# An antibody Fv against a bacterial cytochrome c domain

A helical lysine stood out in the site, surrounded by a tryptophan, two aspartates and an arginine of the antibody. It belonged to the target, a cytochrome c domain-containing protein from Gammaproteobacteria. Every structure and effect described here came from prediction, not measurement.

Target sequence: MVSRLVIFYAVFISLITFNAHADSHHPQEFLQSISGTKNEGEQVYAHFCVNCHATKPLIPVGAPRIGDEEDWKIRLKQGMDVLFKHTDEGLNAMPPRGGCFECTDKQLILAIKFMLPHATQEKPTK

Starting Fv: VH: QVQLVQSGAEVKKPGASVKVSCKAFGYTFTKYYIHWVRQAPGQGLEWVGWIDPDDGRTNYAQKFQGRVTMTRDTSISTAYMELSRLRSDDTAVYYCARELDVAYGFAIWGQGTMVTVSS VL: DIQMTQSPSSVSASVGDRVTIACRASESIKDALNWYQQRPGKAPQLLIYAADDLESGVPSRFSGSGSGTDFTLTINSLQPEDFATYYCQQVYKYPYTFGGGTKLEIK

Predicted starting complex, target first:
């Protein structure tokens, strides 16, 4: 009786841990799995952009920081076409497409929009 | 409430200038671009340009370059659009609008200012 | 400049109908497309931004789709207040440009 319960417990634990690893090592599978989700842009950002674009980046190369009004305002005065061109082709220390060659143009646009100062919706108030 | 309130209707002769005001309420005026859009009677919408109220920088559609000047007064949260050397085809309703966020849709519009240019 | 072509220029429909309005850009604008509703004598009102994102307070019967050059606005189950003129706008490249409009009339 005890040995049957131990075997069942071990198999259950193994299945749980196995599922947690699949998404981090396969960029195309990851990008397909997030396609069309509400937070698609955030997930692209977190996987490909965050090390340089976070508020306190792990790779401090002077990239525009997520949500920073001054960093992004200067870049946006040129228009979205210029901003996307720089993302696609690379600029300074930023590699072409932020290193995500598997990303679609839509996914890159969603990640950019997530990093802009107003990623959350504003409601008209007072 | 968040709103934009514009100055009243204007009647002008060809060759004159007009200056339309747009006063902002209910938000931090310097945080958002103010766009100007016009609409001739019975016609569609035409983008004129924007002003950044924070630093006063502007971007004008090429069609208006040299005739339009956008300014602001941050002490009274007011944007201005001045159009010079008026022609009869400048007859339109002129709107100011605030974008939702940078490079997004225009979520807040003024009520419009009718400018009539007639000889 | 990026030309925005709307079709049809007008459409007649009844309350409860489903209506689709098309907007085509002369070059790719990615998803940088907005839709506006304008009722007679009123300023335009934002319905949809970024091609398919519904503005706060806009009824769920409105939806947008498309990317690149071809976009649609869909109104499911028309209501009396939906009879207005609709405009698309690209915000990808300066100068920003609008479609010519689609007038939605009661049948």
């Amino acid at each position: 009786m005890v040995s049957r319960l131990v075997i069942f417990y071990a198999v259950f634990i193994s299945l749980i841990t196995f599922n947690a690893h699949a998404d981090s090592h396969h960029p195309q599978e990851f990008l397909q799995s997030i396609s069309g989700t509400k937070n698609e842009g955030e997930q692209v950002y977190a996987h490909f952009c965050v090390n340089c674009h976070a508020t306190k980046p792990l790779i401090p190369v002077g990239a525009p920081r997520i949500g920073d009004e001054e960093d992004w305002k200067i870049r946006l005065k040129q228009g979205m076409d210029v901003l996307f061109k720089h993302t696609d082709e690379g600029l300074n220390a930023m590699p072409p497409r932020g290193g995500c060659f598997e990303c679609t143009d839509k996914q890159l646009i969603l990640a950019i929009k997530f990093m802009l100062p107003h990623a959350t919706q504003e409601k008209p108030t007072k | 409430q968040v709103q934009l309130v514009q100055s009243g209707a204007e009647v002008k002769k060809p060759g004159a200038s007009v200056k339309v005001s747009c006063k902002a309420f209910g938000y931090t005026f310097t945080k958002y671009y103010i766009h100007w859009v016009r609409q001739a009677p019975g016609q569609g919408l035409e983008w004129v340009g924007w002003i950044d109220p924070d630093d006063g920088r502007t971007n004008y559609a090429q069609k208006f370059q040299g005739r339009v000047t956008m300014t602001r007064d941050t002490s009274i949260s007011t944007a201005y659009m001045e159009l010079s050397r008026l022609r009869s085809d400048d007859t339109a309703v002129y709107y100011c609008a605030r974008e939702l966020d940078v490079a997004y849709g225009f979520a807040i519009w003024g009520q419009g200012t009718m400018v009539t240019v007639s000889s | 400049d990026i030309q925005m072509t709307q079709s049809p220029s007008s459409v007649s429909a009844s309350v409860g109908d489903r209506v689709t309005i098309a907007c085509r850009a002369s070059e790719s604008i990615k998803d940088a497309l907005n839709w506006y509703q304008q009722r007679p004598g009123k300023a335009p009102q934002l319905l949809i931004y970024a091609a398919d994102d519904l503005e706060s307070g806009v009824p769920s019967r409105f939806s947008g789709s498309g990317s690149g050059t071809d976009f649609t606005l869909t109104i499911n189950s028309l209501q009396p207040e939906d009879f207005a003129t609709y405009y698309c706008q690209q915000v990808y490249k300066y100068p920003y440009t609008f479609g010519g409009g689609t007038k939605l009339e009661i049948k």

Binder residues carry H: or L: for the heavy or light chain, target residues have no prefix, and numbering is sequential along each chain. The lysine, Lys77, lay with Lys73 against CDR-H2. CDR-H3 touched Leu76, CDR-L3 covered Gln78 to Asp81, and CDR-L1 reached Phe84, Asp105, Ile109 and Lys113.

## 1. H:Asp54Asn and H:Asp101His

In CDR-H2, H:Asp54 formed a salt bridge with Lys73 but lay near the acidic Glu70. In CDR-H3, H:Asp101 grazed His118 and Thr120. With both substitutions, the Fv was predicted to be a tighter partner and became the running best. H:Asn54 only brushed Lys73, while H:His101 rested against Glu69 and Pro117. Shedding negative charge near the two glutamates may have helped.

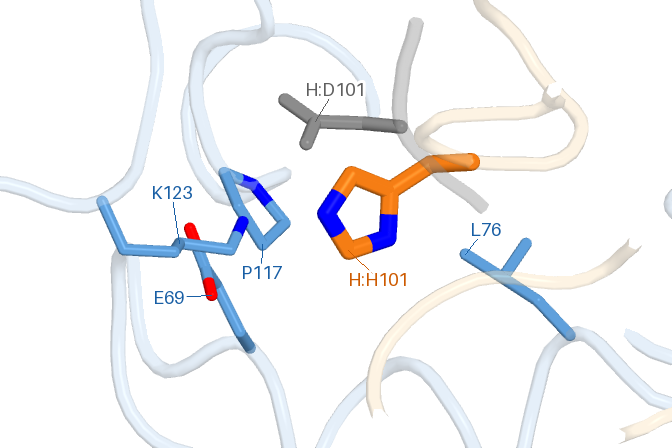
H:Asp101His near Glu69 and Pro117, with the old binder laid onto the new pose, the old side chain gray, the new orange and target residues blue. Only one of the repeated predictions is pictured each time, with dashes for its possible hydrogen bonds; a bond that most other predictions lack is treated as absent in the text.

## 2. H:Tyr27Arg and L:Tyr92Leu

H:Tyr27 in CDR-H1 had no lasting contact, whereas L:Tyr92 in CDR-L3 lay against Met80 and Asp81, sharing backbone hydrogen bonds with both. The pair greatly weakened predicted binding and was dropped. No reliable pose emerged. Losing the aromatic ring at an established contact was a plausible cause, although the arginine could have contributed.

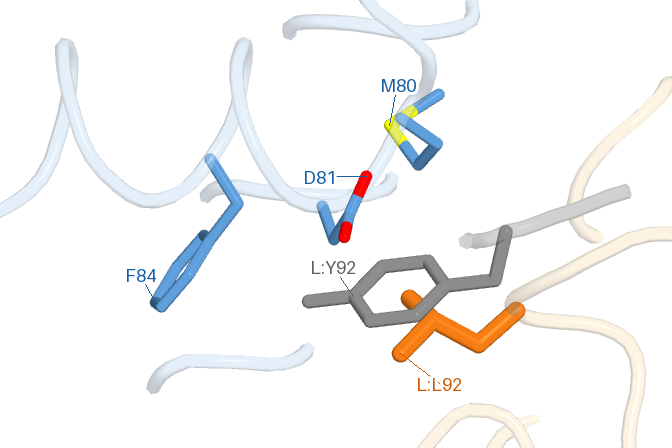
L:Tyr92Leu with Met80, Asp81 and Phe84.

## 3. H:Arg98Lys and L:Glu55Leu

H:Arg98 in CDR-H3 skimmed Glu122, and L:Glu55 in CDR-L2 made no consistent contact. Predicted binding moved in neither direction, so the running best stood. H:Lys98 formed a salt bridge with Glu122, which L:Leu55 just reached. The bridge from L:Asp31 to Lys113 disappeared, perhaps offsetting the gain.

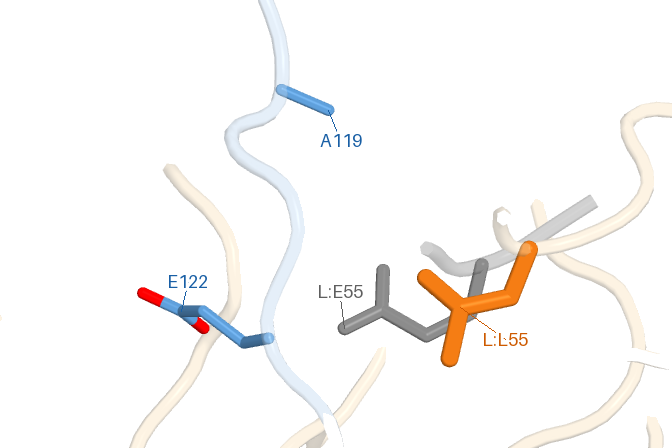
L:Glu55Leu near Ala119 and Glu122.

## 4. H:Arg57Gln, H:Arg98Lys, L:Tyr92Asn and L:Tyr94Trp

H:Arg57 in CDR-H2 sat near Lys77, and H:Arg98 grazed Glu122. L:Tyr92 held Met80 and Asp81, while L:Tyr94 covered Gln78 and Gly79 and hydrogen-bonded to the Lys77 backbone. So altered, the Fv was modelled as a far looser partner and was set aside. Its placement was too uncertain to assign contacts. Like candidate 2, it lacked the L:Tyr92 ring, a suggestive parallel that neither candidate isolated.

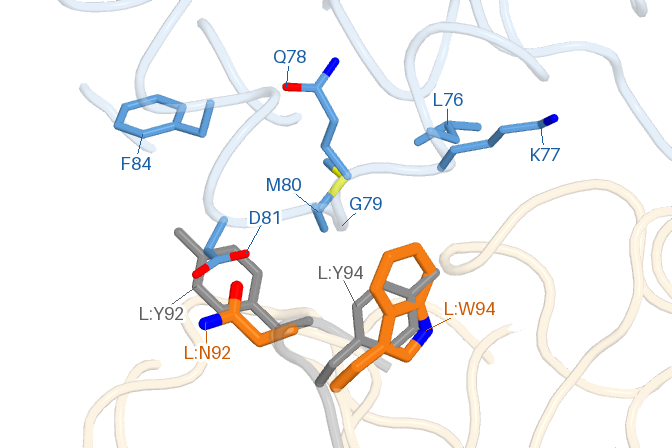
L:Tyr92Asn and L:Tyr94Trp beside the target's Leu76 to Asp81 segment.

## 5. H:Ala103Ile

H:Ala103 in CDR-H3 scarcely reached Met80. Isoleucine left computed binding about as it was and was not kept. It leaned on Lys113 and Leu116, but the salt bridge between L:Asp31 and Lys113 was lost, possibly cancelling the added packing.

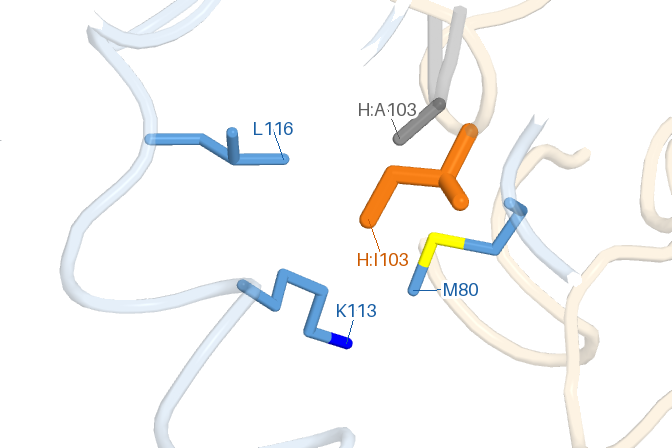
H:Ala103Ile among Met80, Lys113 and Leu116.

## 6. H:Arg57Asp

H:Arg57 held its positive charge close to that of Lys77. With aspartate, predicted binding moved sharply upward, and this candidate became the running best. H:Asp57 lay against Lys77 in a salt bridge. Other contacts rearranged, but the substitution came alone, and turning repulsion into attraction was the likeliest explanation.

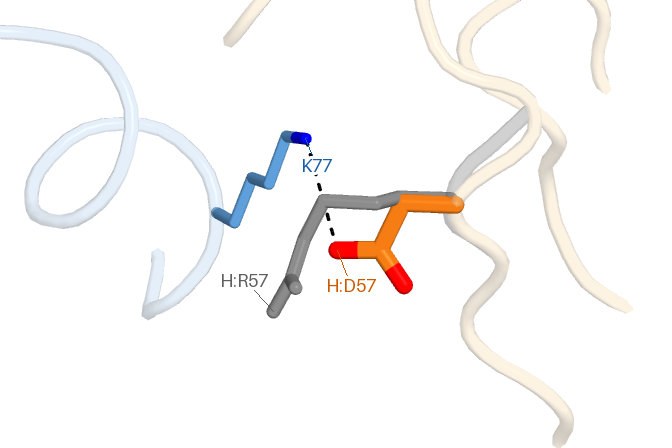
H:Arg57Asp beside Lys77, with the old binder laid onto the new pose.

## 7. H:His101Asp, H:Val102Ile, L:Lys30Ile and L:Tyr92Phe

H:His101 touched Leu76 and Leu116 and hydrogen-bonded to the Pro117 backbone, while H:Val102 met Leu76, Gly79 and Met80. L:Lys30 in CDR-L1 contacted Phe84 and Ile109 and paired with Asp105; L:Tyr92 held Met80 and Asp81. The target was predicted to find this Fv an essentially unchanged partner, and the running best remained.

H:Asp101 bonded to the backbone of His118 and Ala119, and H:Ile102 reached Leu83, gains that may have balanced the salt bridge lost with L:Ile30. L:Phe92 kept the backbone bonds, suggesting that the tyrosine hydroxyl was dispensable.

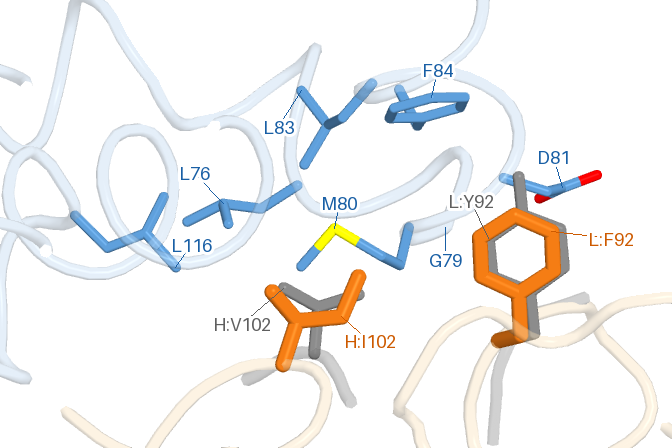
H:Val102Ile and L:Tyr92Phe around Met80, Asp81, Leu83 and Phe84.

## 8. H:Tyr33His and H:Leu100Lys

H:Tyr33 in CDR-H1 lightly touched Leu76 and Lys77, and H:Leu100 in CDR-H3 skirted Pro117 to Ala119. These substitutions weakened modelled binding and were discarded. H:His33 met Lys77 and H:Lys100 met Ala119, while H:His101 lost its bond to Pro117. Either a smaller ring or a new charge might have unsettled the neighbouring loops.

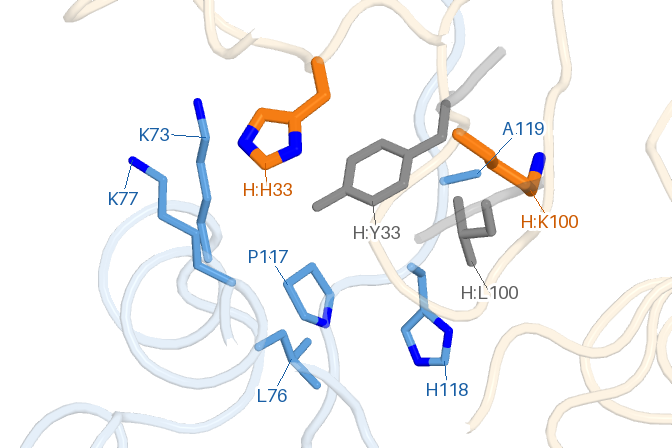
H:Leu100Lys and H:Tyr33His with Leu76, Lys77 and Pro117 to Ala119.

## 9. H:Tyr32Phe and H:Tyr33Phe

In CDR-H1, H:Tyr32 rested on Ala119 and H:Tyr33 brushed Leu76 and Lys77. Without their hydroxyls, the direction of predicted binding was downward, and both tyrosines stayed. H:Phe32 only grazed Ala119 and Glu122, while H:Phe33 pressed against Lys73 and Lys77. Lys73 exchanged H:Asp55 for H:Asp52 as its partner, hinting that the hydroxyls influenced how the loops sat.

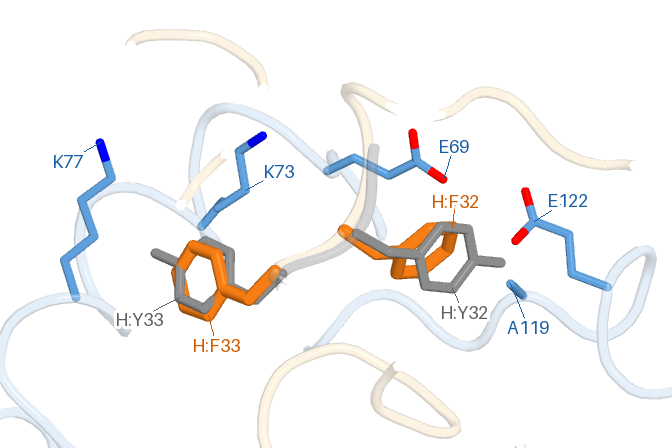
H:Tyr32Phe and H:Tyr33Phe near Lys73, Lys77 and Ala119, with the old binder laid onto the new pose.

## 10. H:Tyr33Phe

Here H:Tyr33, at the margin of Leu76 and Lys77, was changed alone. The Fv was predicted to be a looser partner and was not retained. H:Phe33 settled on Leu76, but H:Val102 lost Gly79, and H:Ala103 lost Met80 and Lys113. The hydroxyl therefore seemed to matter, although no direct contact explained why.

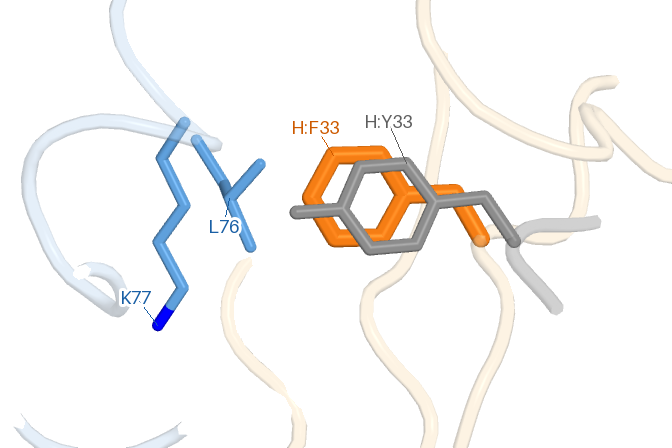
H:Tyr33Phe beside Leu76 and Lys77.

## 11. H:Tyr32Phe and H:His101Ile

H:Tyr32 contacted Ala119, and H:His101 engaged Leu76, Leu116 and the Pro117 backbone. Replacing both greatly weakened computed binding, leaving the running best in place. H:Phe32 had no stable contact, and H:Ile101 merely rested on Pro117. An isoleucine side chain cannot hydrogen-bond, which may account for part of the loss.

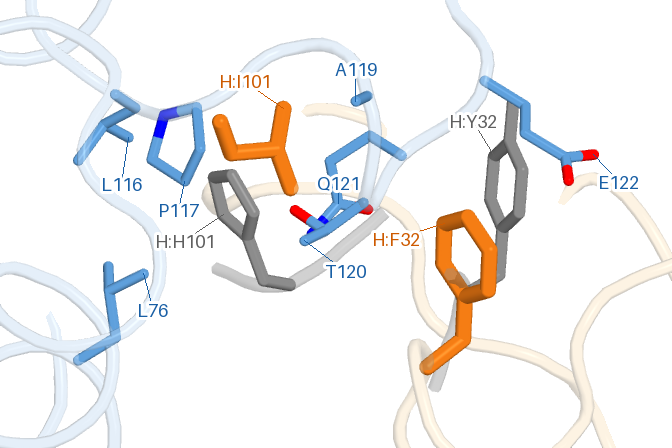
H:His101Ile and H:Tyr32Phe with Leu76, Leu116, Pro117 and Ala119.

## 12. H:Tyr32Phe and L:Asp31Asn

H:Tyr32 lay on Ala119, while L:Asp31 in CDR-L1 grazed Lys106 and Ile109. Predicted binding moved downward, and the pair was dropped. The pose shifted, placing H:Phe32 against Glu69 and L:Asn31 against Ile109. Every candidate bearing H:Phe32 had loosened that position's hold on Ala119, a possible common cause, though each carried another substitution.

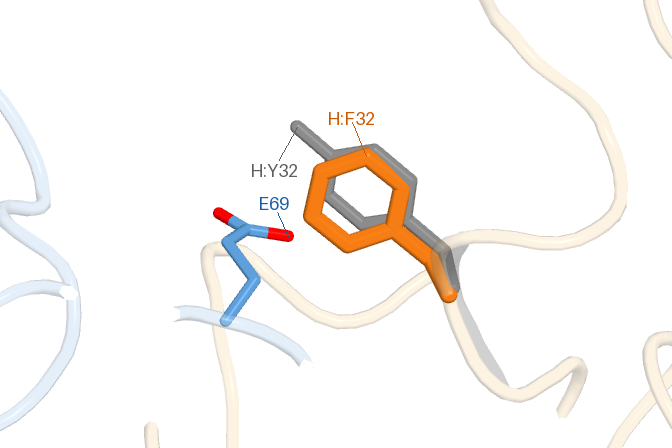
H:Tyr32Phe near Glu69, with the old binder laid onto the new pose.

## 13. H:Asp55Tyr, H:His101Phe, H:Ala103Met and L:Tyr94Trp

H:Asp55 in CDR-H2 formed salt bridges with Lys73 and Lys77, and H:His101 bonded to Pro117. H:Ala103 touched Met80 and bonded through its backbone to Lys113, while L:Tyr94 covered Gln78 and Gly79. The substituted Fv was expected to be a looser partner and was set aside.

H:Tyr55 hydrogen-bonded to Glu70, H:Phe101 spread across Glu69, Lys73, Leu76 and Pro117, H:Met103 reached Ile109, and L:Trp94 bonded to the Lys77 backbone. These contacts perhaps could not repay the loss of an acid beside the lysines.

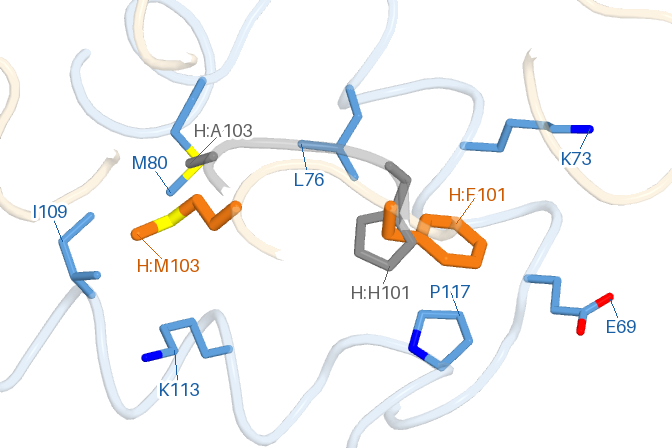
H:His101Phe and H:Ala103Met among Glu69, Leu76, Met80, Ile109 and Pro117.

## 14. H:Asn59Gln and L:Asp52Gln

H:Asn59 in CDR-H2 just reached Lys77, and L:Asp52 in CDR-L2 formed a salt bridge with Lys106. The two glutamines weakened predicted binding and were not carried forward. Each only brushed its lysine, so the lost bridge was the more apparent cause.

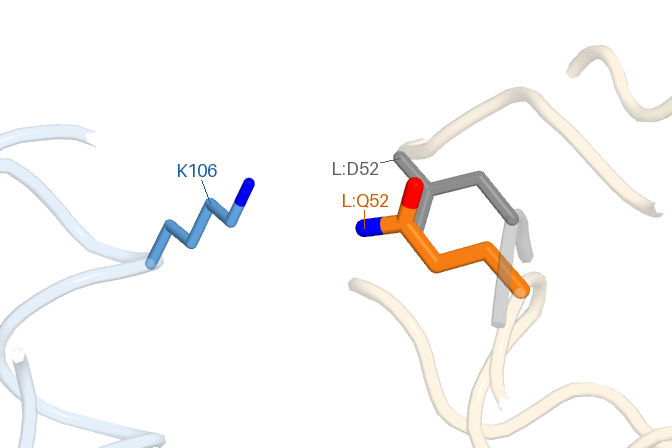
L:Asp52Gln beside Lys106.

## 15. H:His101Asp, H:Ala103Phe, L:Ala32Leu and L:Tyr92Phe

H:His101 engaged Leu76, Leu116 and Pro117, H:Ala103 met Met80 and Lys113, and L:Tyr92 held Met80 and Asp81. L:Ala32 in CDR-L1 had no persistent contact. The direction of predicted binding was upward, and all four substitutions entered the running best.

In a shifted pose, H:Phe103 covered Gly79, Met80, Leu83 and Leu116, and L:Leu32 reached Met80 and Ile109. H:Asp101 touched His118, and L:Phe92 preserved the backbone bonds. Those last two substitutions had also appeared in candidate 7 without net gain, so fuller hydrophobic packing around Met80 was the likelier source, though no single substitution was isolated.

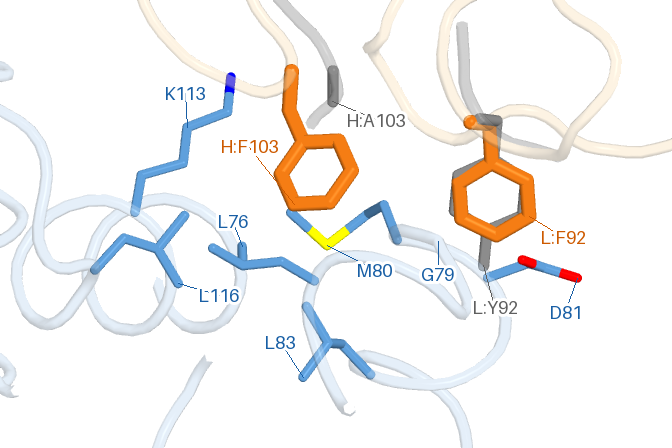
L:Tyr92Phe and H:Ala103Phe around Gly79, Met80, Asp81, Leu83 and Leu116.

## The resulting design and the needs of the site

Candidate 15 was the best overall, with predicted binding far stronger than that of the starting Fv. It carried H:Asp54Asn, H:Arg57Asp, H:Ala103Phe, L:Ala32Leu and L:Tyr92Phe, with H:101 back at aspartate, and its interface was modelled with confidence.

Final Fv: VH: QVQLVQSGAEVKKPGASVKVSCKAFGYTFTKYYIHWVRQAPGQGLEWVGWIDPNDGDTNYAQKFQGRVTMTRDTSISTAYMELSRLRSDDTAVYYCARELDVFYGFAIWGQGTMVTVSS VL: DIQMTQSPSSVSASVGDRVTIACRASESIKDLLNWYQQRPGKAPQLLIYAADDLESGVPSRFSGSGSGTDFTLTINSLQPEDFATYYCQQVFKYPYTFGGGTKLEIK

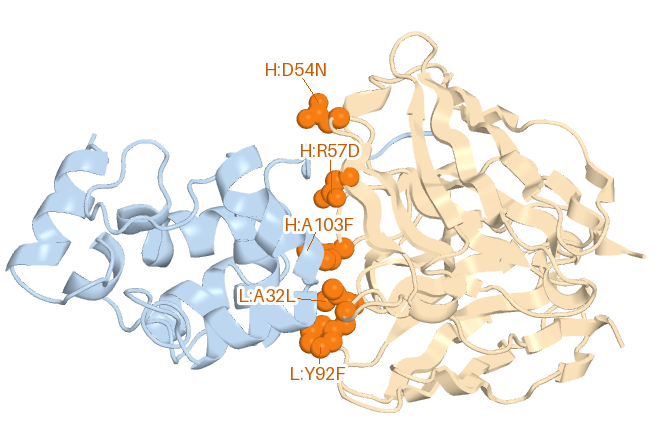
The final complex, with the target pale blue, the binder pale orange and side chains that differ from the start as orange spheres.

The predictions favored acids facing the target's lysines. The clearest case was H:Asp57 at Lys77, where H:Trp50 also packed, with less direct support for H:Asp55 near Lys73 and L:Asp52 near Lys106. Over Leu76, Met80, Leu83, Ile109 and Leu116, they favored the nonpolar combination of H:Val102, H:Phe103 and L:Leu32, although isoleucine alone at H:103 brought no gain. An aromatic ring at L:92, with or without a hydroxyl, accompanied the backbone pairing with Met80 and Asp81, flanked by L:Tyr94 and L:Lys30.

The predictions argued against a positive charge at H:57 and against removing the H:Tyr33 hydroxyl. More tentatively, because these came with other substitutions, they disfavored phenylalanine at H:32, isoleucine or phenylalanine in place of a polar residue at H:101, and a nonaromatic side chain at L:92.